Antibody variants against a Levilactobacillus DUF5626 protein

A tryptophan sits just after a glycine in a loop of the target, a DUF5626 domain-containing protein from Levilactobacillus, putting the largest side chain beside the smallest. Neighbouring strands and loops add tyrosines, leucines and polar residues to the site. The binder is an antibody Fv with a heavy chain (HC) and a light chain (LC). All structures and outcomes here are model predictions, so experiments might show something different.

Target sequence: MPTTASAASWHKGTPKALRGSWKRSYKQNGAKQTIHFKVTAKSIAEYRTGWASTNLTNVKYQKVSAGTYKLKGTYHNGNLTKKNSHMKIKKSHGKVTYKFSWSSSYSYLGWYHK

Starting design: VH: QVQLQESGPGLVKPSETLSLTCTVSGFSVSSSLWHWVRQAPGKGLEWLGVIYVRRYKTYNTPFTSRLTISVDTSKNQFSLKLSSVTAADTAVYYCARTESNPFLHWGQGTLVTVSS VL: EIVLTQSPDFQSVTPKEKVTITCRASQSINLFFHWYQQKPDQSPKLLIKHIDFLDSGIPSRFSGSGSGTDFTLTINSLEAEDAATYYCQQGFLYPITFGQGTKLEIK

Co-folded model of the target and the binder:
Amino acid sequence: MPTTASAASWHKGTPKALRGSWKRSYKQNGAKQTIHFKVTAKSIAEYRTGWASTNLTNVKYQKVSAGTYKLKGTYHNGNLTKKNSHMKIKKSHGKVTYKFSWSSSYSYLGWYHK
Amino acid sequence: QVQLQESGPGLVKPSETLSLTCTVSGFSVSSSLWHWVRQAPGKGLEWLGVIYVRRYKTYNTPFTSRLTISVDTSKNQFSLKLSSVTAADTAVYYCARTESNPFLHWGQGTLVTVSS
Amino acid sequence: EIVLTQSPDFQSVTPKEKVTITCRASQSINLFFHWYQQKPDQSPKLLIKHIDFLDSGIPSRFSGSGSGTDFTLTINSLEAEDAATYYCQQGFLYPITFGQGTKLEIK
Repeated sequence: MPTTASAASWHKGTPKALRGSWKRSYKQNGAKQTIHFKVTAKSIAEYRTGWASTNLTNVKYQKVSAGTYKLKGTYHNGNLTKKNSHMKIKKSHGKVTYKFSWSSSYSYLGWYHK
Repeated sequence: QVQLQESGPGLVKPSETLSLTCTVSGFSVSSSLWHWVRQAPGKGLEWLGVIYVRRYKTYNTPFTSRLTISVDTSKNQFSLKLSSVTAADTAVYYCARTESNPFLHWGQGTLVTVSS
Repeated sequence: EIVLTQSPDFQSVTPKEKVTITCRASQSINLFFHWYQQKPDQSPKLLIKHIDFLDSGIPSRFSGSGSGTDFTLTINSLEAEDAATYYCQQGFLYPITFGQGTKLEIK
């Protein structure tokens, strides 16, 4: 009988290497605006003044390769909620970038630093 | 159910100030992001600005010197003033609310004509 | 500022045909991309939020897809009531911007 391959295990919470507060900046009307990407032990949030926060809760992760992680959890943005939402995060040279990945067509958008 | 309704003069003379009010029902004006969007006749949608009372506001770049968005919490209203108007400001003006990023609620729109 | 360019500007279509409208962003957008329908003399109506989520009450013939800079609205079997102008919108960065619109008419 063929052995059924088990799914790769998912670790509860977020990767320790990613935890912290990350930010990136852009200019609007000559003023600096900051986007915050915060990774806690249990959740991920992206927020900035003037926008609804984006949150991923009930998080689990797998390490894909050095510095690359895939995560899943419950997405929240205002009243929108999506269970089984997937995200990828890369860490390289002290910076992080991320994308949602519940569709293969999503792309990374930029690098955040401490 | 959230409802938004624009009100104000439909005719404004050039160089004067266009003034509109959005009356909000079914939701507190203090608890959301409120926007003004306009549409010139036969043209597309143009975002003007946003306010979250006492926390945040910003305006689209061409309007930063002429536009004021404000909130009257006692009347559950927010408003728009656009100074020094020209014929290019003739448009249907919409008030709108964002929820989960997109514009979920829109007023019916009010046409403002700038003409002498 | 993020510029959204829709294609086509105008399309005349036969009922029951599949319709595809594209929107290209001048820079990559995560998730915060939406589609609206506007019928003559009406306010815009949210169709699809966050690239591919249908808003409540929107018929299943509508769908959205895309990534990065390239996004698509599809109407799988056009109904006469779908004659309208369609706008894409980004909510990733202020200022909020819309595409120029795509007008669909019935042949």

Numbering runs sequentially along each chain and follows no antibody scheme. Binder residues carry HC or LC, and residues without a chain label are the target's. Each candidate is made from, and compared with, the template, meaning the best design so far.

In the starting model, LC Y94 in CDR-L3 lies against Q28, G50 and W51, while HC L33 and HC Y56 also meet G50. HC T58 hydrogen-bonds to Q28, and HC S100 in CDR-H3 bonds to the backbone of N77, N79 and L80. The light chain supplies much of the hydrophobic contact, with LC L93 on Y26, LC F92 on L109, and LC L31 among Y75, F100 and Y106.

The first candidate changes P to Y at HC position 102, and the edit is predicted to be beneficial. The proline, in CDR-H3, has no lasting contact with the target, whereas the tyrosine hydrogen-bonds to both the backbone and the side chain of N79. Nearby, HC S100 gains packing and a hydrogen bond with N77, and HC E99 trades the side chain of N79 for its backbone. A longer residue with a polar tip probably suits this asparagine-rich patch, and removing the proline may also let the loop settle. This becomes the template.

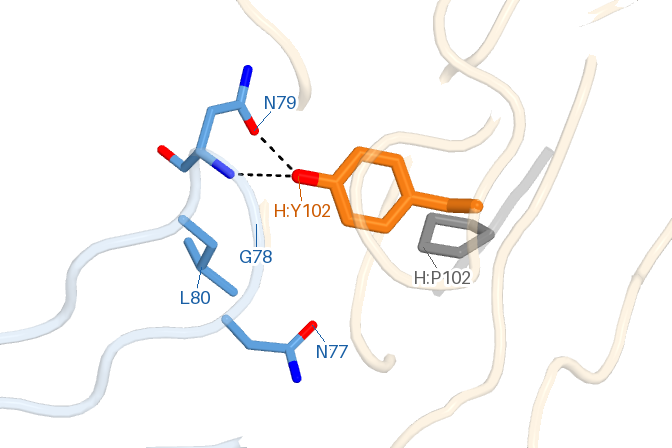
P to Y at HC position 102, with the old side chain in gray, the new one in orange, and target residues N77, G78, N79 and L80 in blue. Only one of the repeated predictions is pictured each time, with dashes for its possible hydrogen bonds; the text follows the consensus of the predictions, so the two can differ.

The next candidate combines V to I at HC position 29 with T to V at HC position 58. Computed binding goes down sharply. HC position 29, in CDR-H1, stays clear of the target with either residue, and HC position 58, in CDR-H2, only grazes N29 before and after. These contacts do not explain the drop, and the pair alone cannot tell us which edit is responsible. Neither is kept.

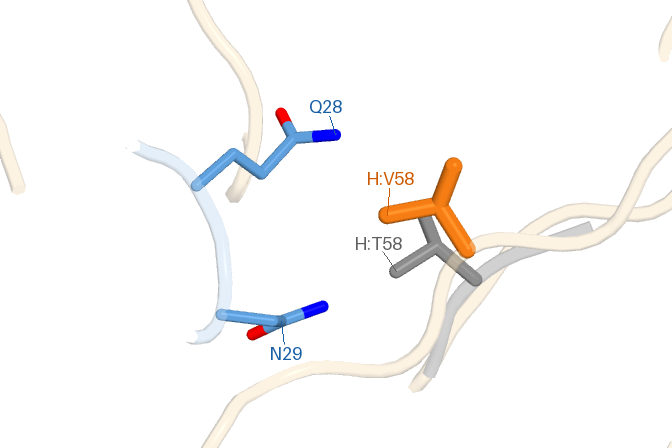
T to V at HC position 58, with target residues Q28 and N29.

In CDR-L3, Y to V at LC position 94 together with P to H at LC position 95 is expected to hurt. The tyrosine rests on G50 and W51, bonds to the backbone of G50, and uses its own backbone to bond to Q28. Valine retains only the contact with W51. The histidine does more than the proline, which merely brushes N29: it hydrogen-bonds to N29 and engages Q28 through packing and a backbone bond. LC L93 also reaches Q28. These gains may fail to repay the loss of the aromatic ring, though the two edits are not separated. The template stays.

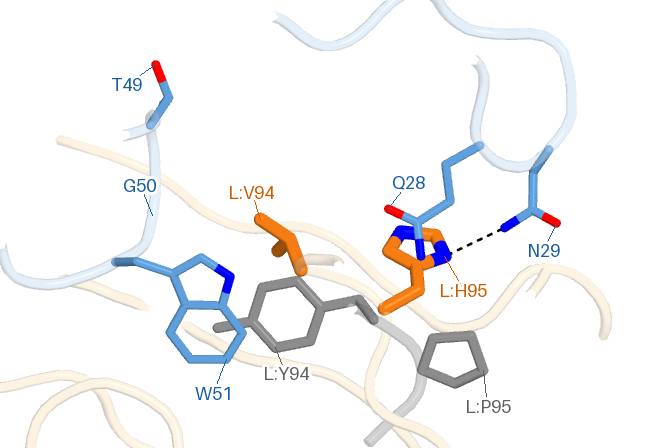
Y to V at LC position 94 and P to H at LC position 95, with target residues Q28, N29, T49, G50 and W51.

On its own, V to I at HC position 29 is predicted to be neutral. Neither side chain makes a persistent contact with the target, and the antibody appears to accommodate the extra carbon without consequence. The edit is not carried forward.

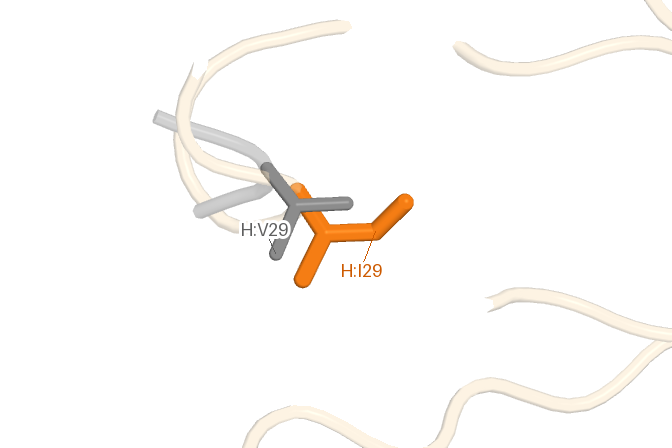
V to I at HC position 29, with no target residue near enough to draw.

The single edit T to V at HC position 58 is predicted to be strongly deleterious, enough to account for the earlier pair's result. Threonine only skims N29 in this template, and valine has no stable contact at all. The two are similar in shape, so exchanging a hydroxyl for a methyl may be costly in this arrangement, but so faint a contact hardly explains so large an effect. The template is unchanged.

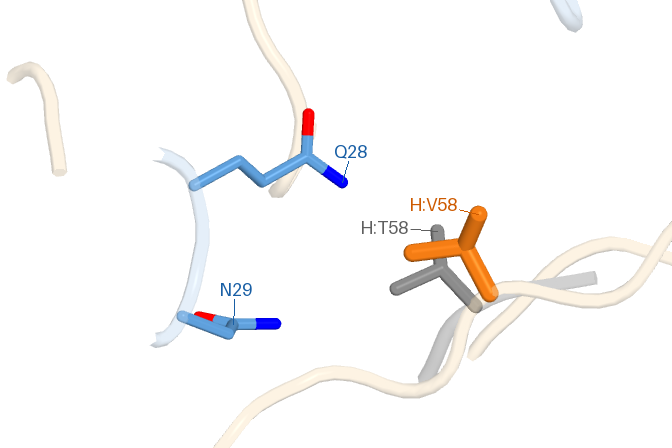
T to V at HC position 58, shown beside target residues Q28 and N29.

Another candidate pairs T to V at HC position 58 with F to G at LC position 32, and computed binding goes up. The phenylalanine, in CDR-L1, makes only glancing contact with R48, T54, Y75 and N77, and glycine makes none that persists. The antibody shifts on the target. HC V58 now sits against Q28, HC L33 reaches W51, and HC Y52 settles on T49 and G50, while HC Y56 gives up G50 and HC E99 lets go of N79.

Since the valine alone is expected to hurt, its effect evidently has to be read in context. A plausible interpretation is that removing a bulky, poorly engaged ring permits a pose in which the valine has something to lean on. The glycine is not tried alone, so we cannot say whether the valine adds anything. Both edits enter the template.

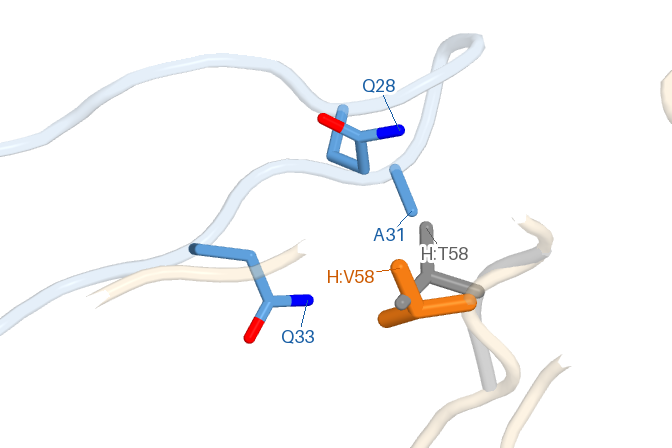
T to V at HC position 58, with the old binder laid onto the new pose and target residues Q28, A31 and Q33 drawn.

With N to Y at HC position 101 and Y to L at LC position 94, the candidate is markedly inferior by the score. Both positions touch W51 before and after. The leucine, however, lacks the contact of LC Y94 with Q33, its hydrogen bond to W51 and its backbone bond to Y26. Elsewhere, HC Y52 leaves T49, HC Y56 swaps its bond to the T49 backbone for one to Q33, and LC N30 loses a bond to E46. Hydrophobic contact with W51 seems insufficient by itself, although the added bulk in CDR-H3 could also be at fault. Both edits are dropped.

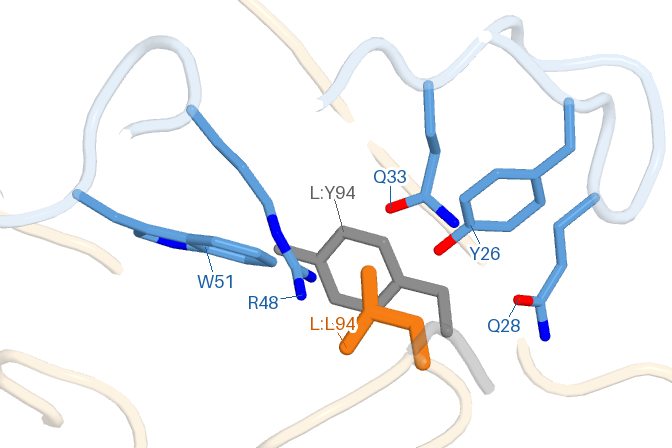
Y to L at LC position 94, with target residues Y26, Q28, Q33, R48 and W51.

Changing F to I at LC position 92 and Y to H at LC position 94 is expected to hurt a great deal. In the template, LC F92 lies on L109 and bonds through its backbone to R48, while LC Y94 engages Y26, Q33 and W51. The candidate cannot be placed reliably on the target, so there are no new contacts to interpret. Shrinking two large aromatic residues at once may leave CDR-L3 too little surface to seat itself. The template keeps both.

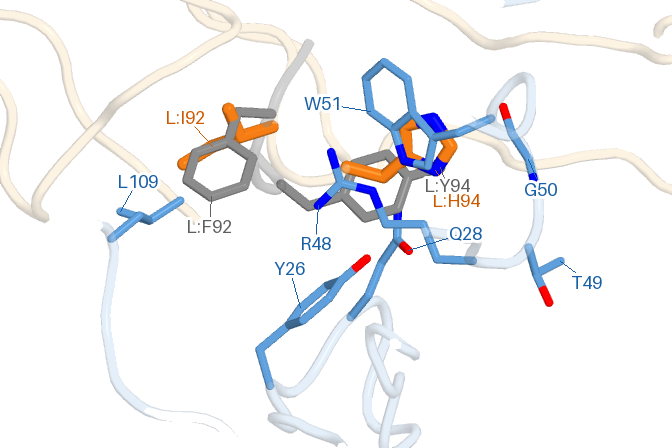
F to I at LC position 92 and Y to H at LC position 94, with target residues Y26, Q28, R48, T49, G50, W51 and L109.

Next come I to V at LC position 29 and Y to F at LC position 94, and computed binding falls steeply. Here too the modelled complex is too uncertain to read. LC I29, in CDR-L1, has only marginal contact with L109 in the template, though it may support its own loop. Phenylalanine preserves the ring of LC Y94 but lacks the hydroxyl, which suggests that the polar tip matters, without proving it. Neither edit is retained.

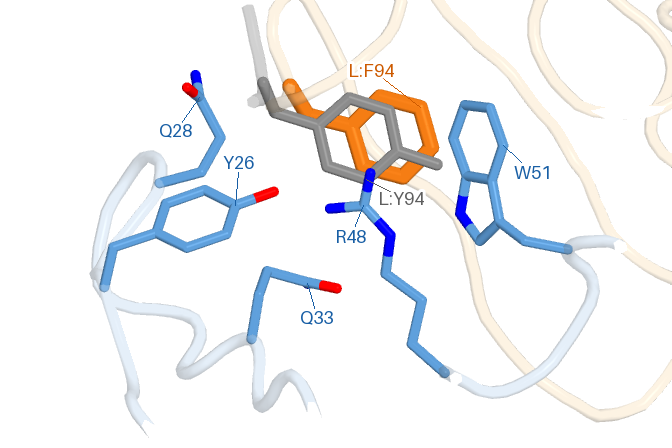
Y to F at LC position 94, with target residues Y26, Q28, Q33, R48 and W51.

In CDR-H1, L to Y at HC position 33 is predicted to be highly deleterious. Leucine covers both G50 and W51, whereas tyrosine meets only G50. HC Y52 comes away from T49 and G50, and HC V58 from Q28. There are gains, with HC Y56 and LC Y94 reaching G50 and HC E99 bonding to N79, but they apparently do not compensate. Glycine lets a partner approach the target's backbone closely, and the larger ring probably props this snug region apart. The leucine stays.

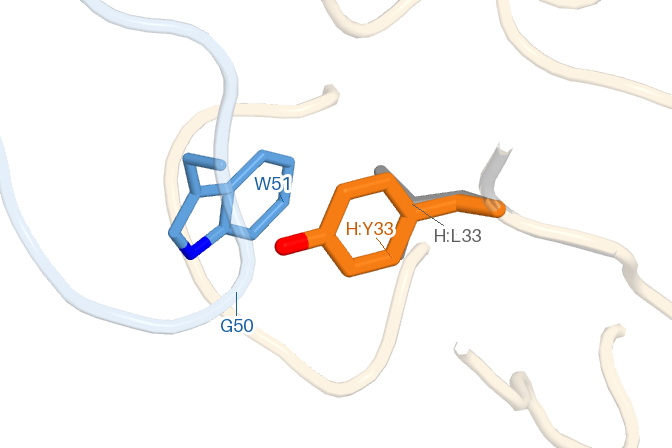
L to Y at HC position 33, with the old binder laid onto the new pose and target residues G50 and W51 drawn.

The candidate with L to A at HC position 104 is superior by the score. Neither residue at this CDR-H3 position holds a contact with the target, and the one addition to the interface is on the other chain, where LC Y94 now rests against Q28. The effect is presumably indirect, perhaps through the smaller side chain changing how the loops fit together, but the contacts do not establish that. The alanine joins the template.

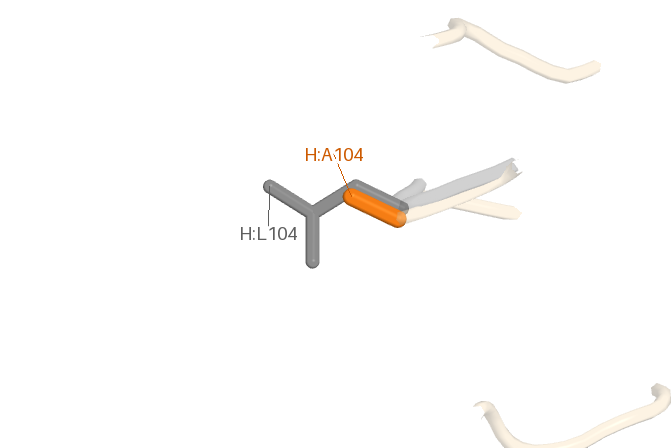
L to A at HC position 104, with no target residue near enough to draw.

For V to Y at HC position 58, computed binding goes down by a wide margin. The tyrosine keeps the valine's contact with Q28 and adds a hydrogen bond to N29, and LC I96 reaches W51. Yet HC L33 loses G50, and HC Y52 loses both T49 and G50. The large ring seems to gain its local bond at the price of lifting the heavy chain off the glycine loop. The template retains valine.

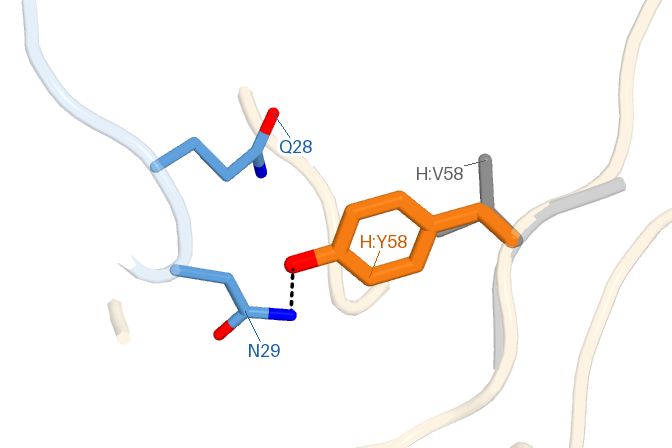
V to Y at HC position 58, with the old binder laid onto the new pose and target residues Q28 and N29 drawn.

Together, S to R at HC position 100 and L to W at LC position 31 are expected to hurt substantially. The serine's hydrogen bond to N77 gives way to an arginine that forms a salt bridge with E46 and lies along W51 and T54. The tryptophan touches Y75 and F100, just as the leucine does. LC N30 loses its bond to E46, HC T64 loses one to N29, and LC H50 switches its bond from Y75 to N77. The salt bridge may simply displace an existing partner, and either larger side chain could crowd the interface. The pair is set aside.

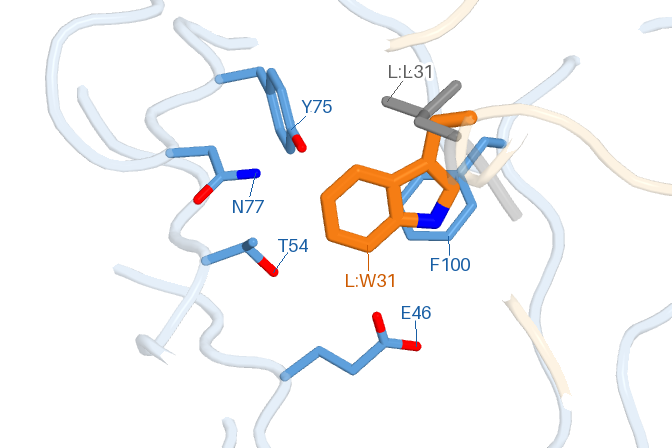
L to W at LC position 31, with target residues E46, T54, Y75, N77 and F100.

A candidate carrying only S to M at HC position 100 is far inferior by the score. No dependable pose emerges for it. Methionine is longer than serine and has no hydroxyl to offer N77, so the position probably needs something small and polar, a reading that also fits the arginine candidate. The serine remains.

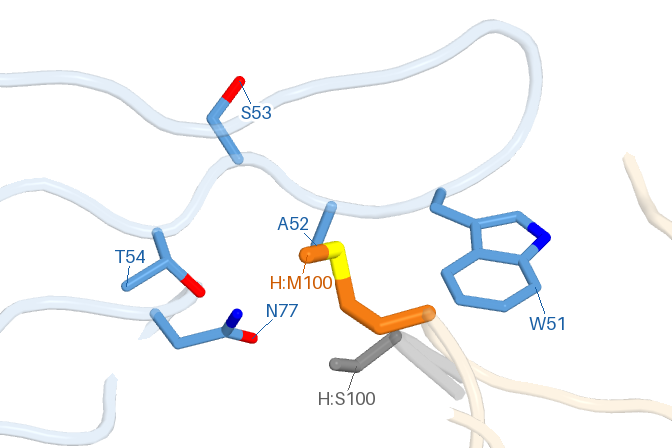
S to M at HC position 100, with the variant laid onto the earlier design's pose and target residues W51, A52, S53, T54 and N77 drawn.

In CDR-L3, L to V at LC position 93 is predicted to be severely deleterious. The leucine lies against Y26 in the template, while the valine candidate has no trustworthy placement. Valine is also hydrophobic, but it is shorter and branches next to the backbone, so it may fall short of the ring or distort the loop. The edit is not kept.

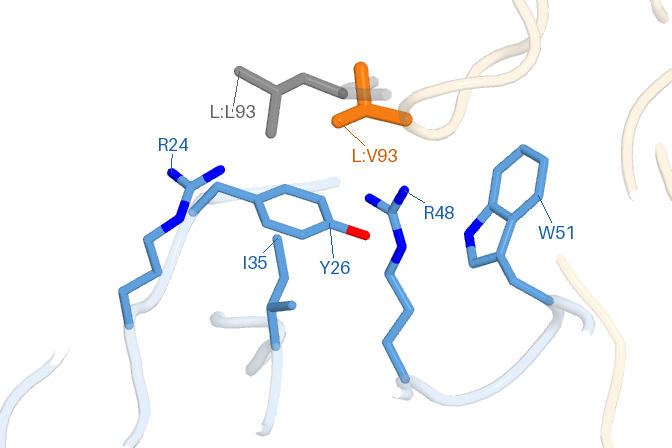
L to V at LC position 93, with target residues R24, Y26, I35, R48 and W51.

The best design overall therefore carries T to V at HC position 58, P to Y at HC position 102, L to A at HC position 104 and F to G at LC position 32. Its computed binding is far above that of the start, and its interface is modelled with confidence.

Final design: VH: QVQLQESGPGLVKPSETLSLTCTVSGFSVSSSLWHWVRQAPGKGLEWLGVIYVRRYKVYNTPFTSRLTISVDTSKNQFSLKLSSVTAADTAVYYCARTESNYFAHWGQGTLVTVSS VL: EIVLTQSPDFQSVTPKEKVTITCRASQSINLGFHWYQQKPDQSPKLLIKHIDFLDSGIPSRFSGSGSGTDFTLTINSLEAEDAATYYCQQGFLYPITFGQGTKLEIK

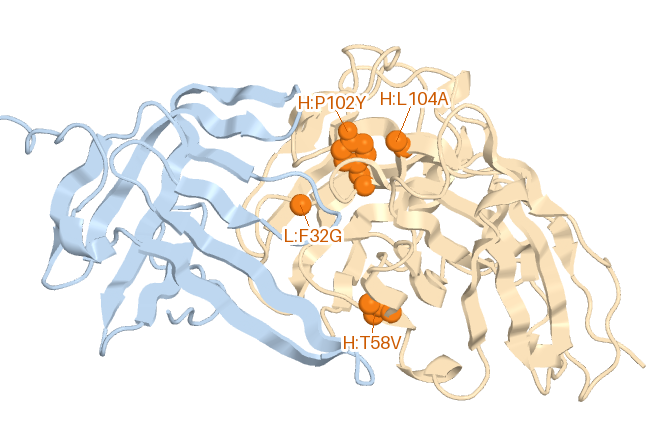
The whole final complex, with the target in pale blue, the binder in pale orange, and side chains that differ from the start as orange spheres.

Against this target, the predictions favor a close fit around T49, G50 and W51, supplied by HC L33, HC Y52, HC Y56, HC N101 and LC Y94. In CDR-L3 they favor a leucine at LC position 93 to reach Y26 and, apparently, a ring with a hydroxyl at LC position 94, although every replacement of that tyrosine comes with a second edit. A small polar residue at HC position 100 suits N77. LC L31, LC H50 and LC F53 cover the patch formed by Y75, L80 and F100, with polar links from LC N30 to E46 and LC D52 to K82, though their separate contributions are untested.

The predictions also favor tyrosine over proline at HC position 102, even though its bonds to N79 are absent from the final model, along with alanine at HC position 104, and glycine at LC position 32 paired with valine at HC position 58. They argue against that valine while LC F32 remains, against tyrosine at HC positions 33 and 58, against long side chains at HC position 100, and against trimming the contact residues of CDR-L3. A new hydrogen bond or salt bridge is not expected to help when it comes at the cost of the surrounding fit.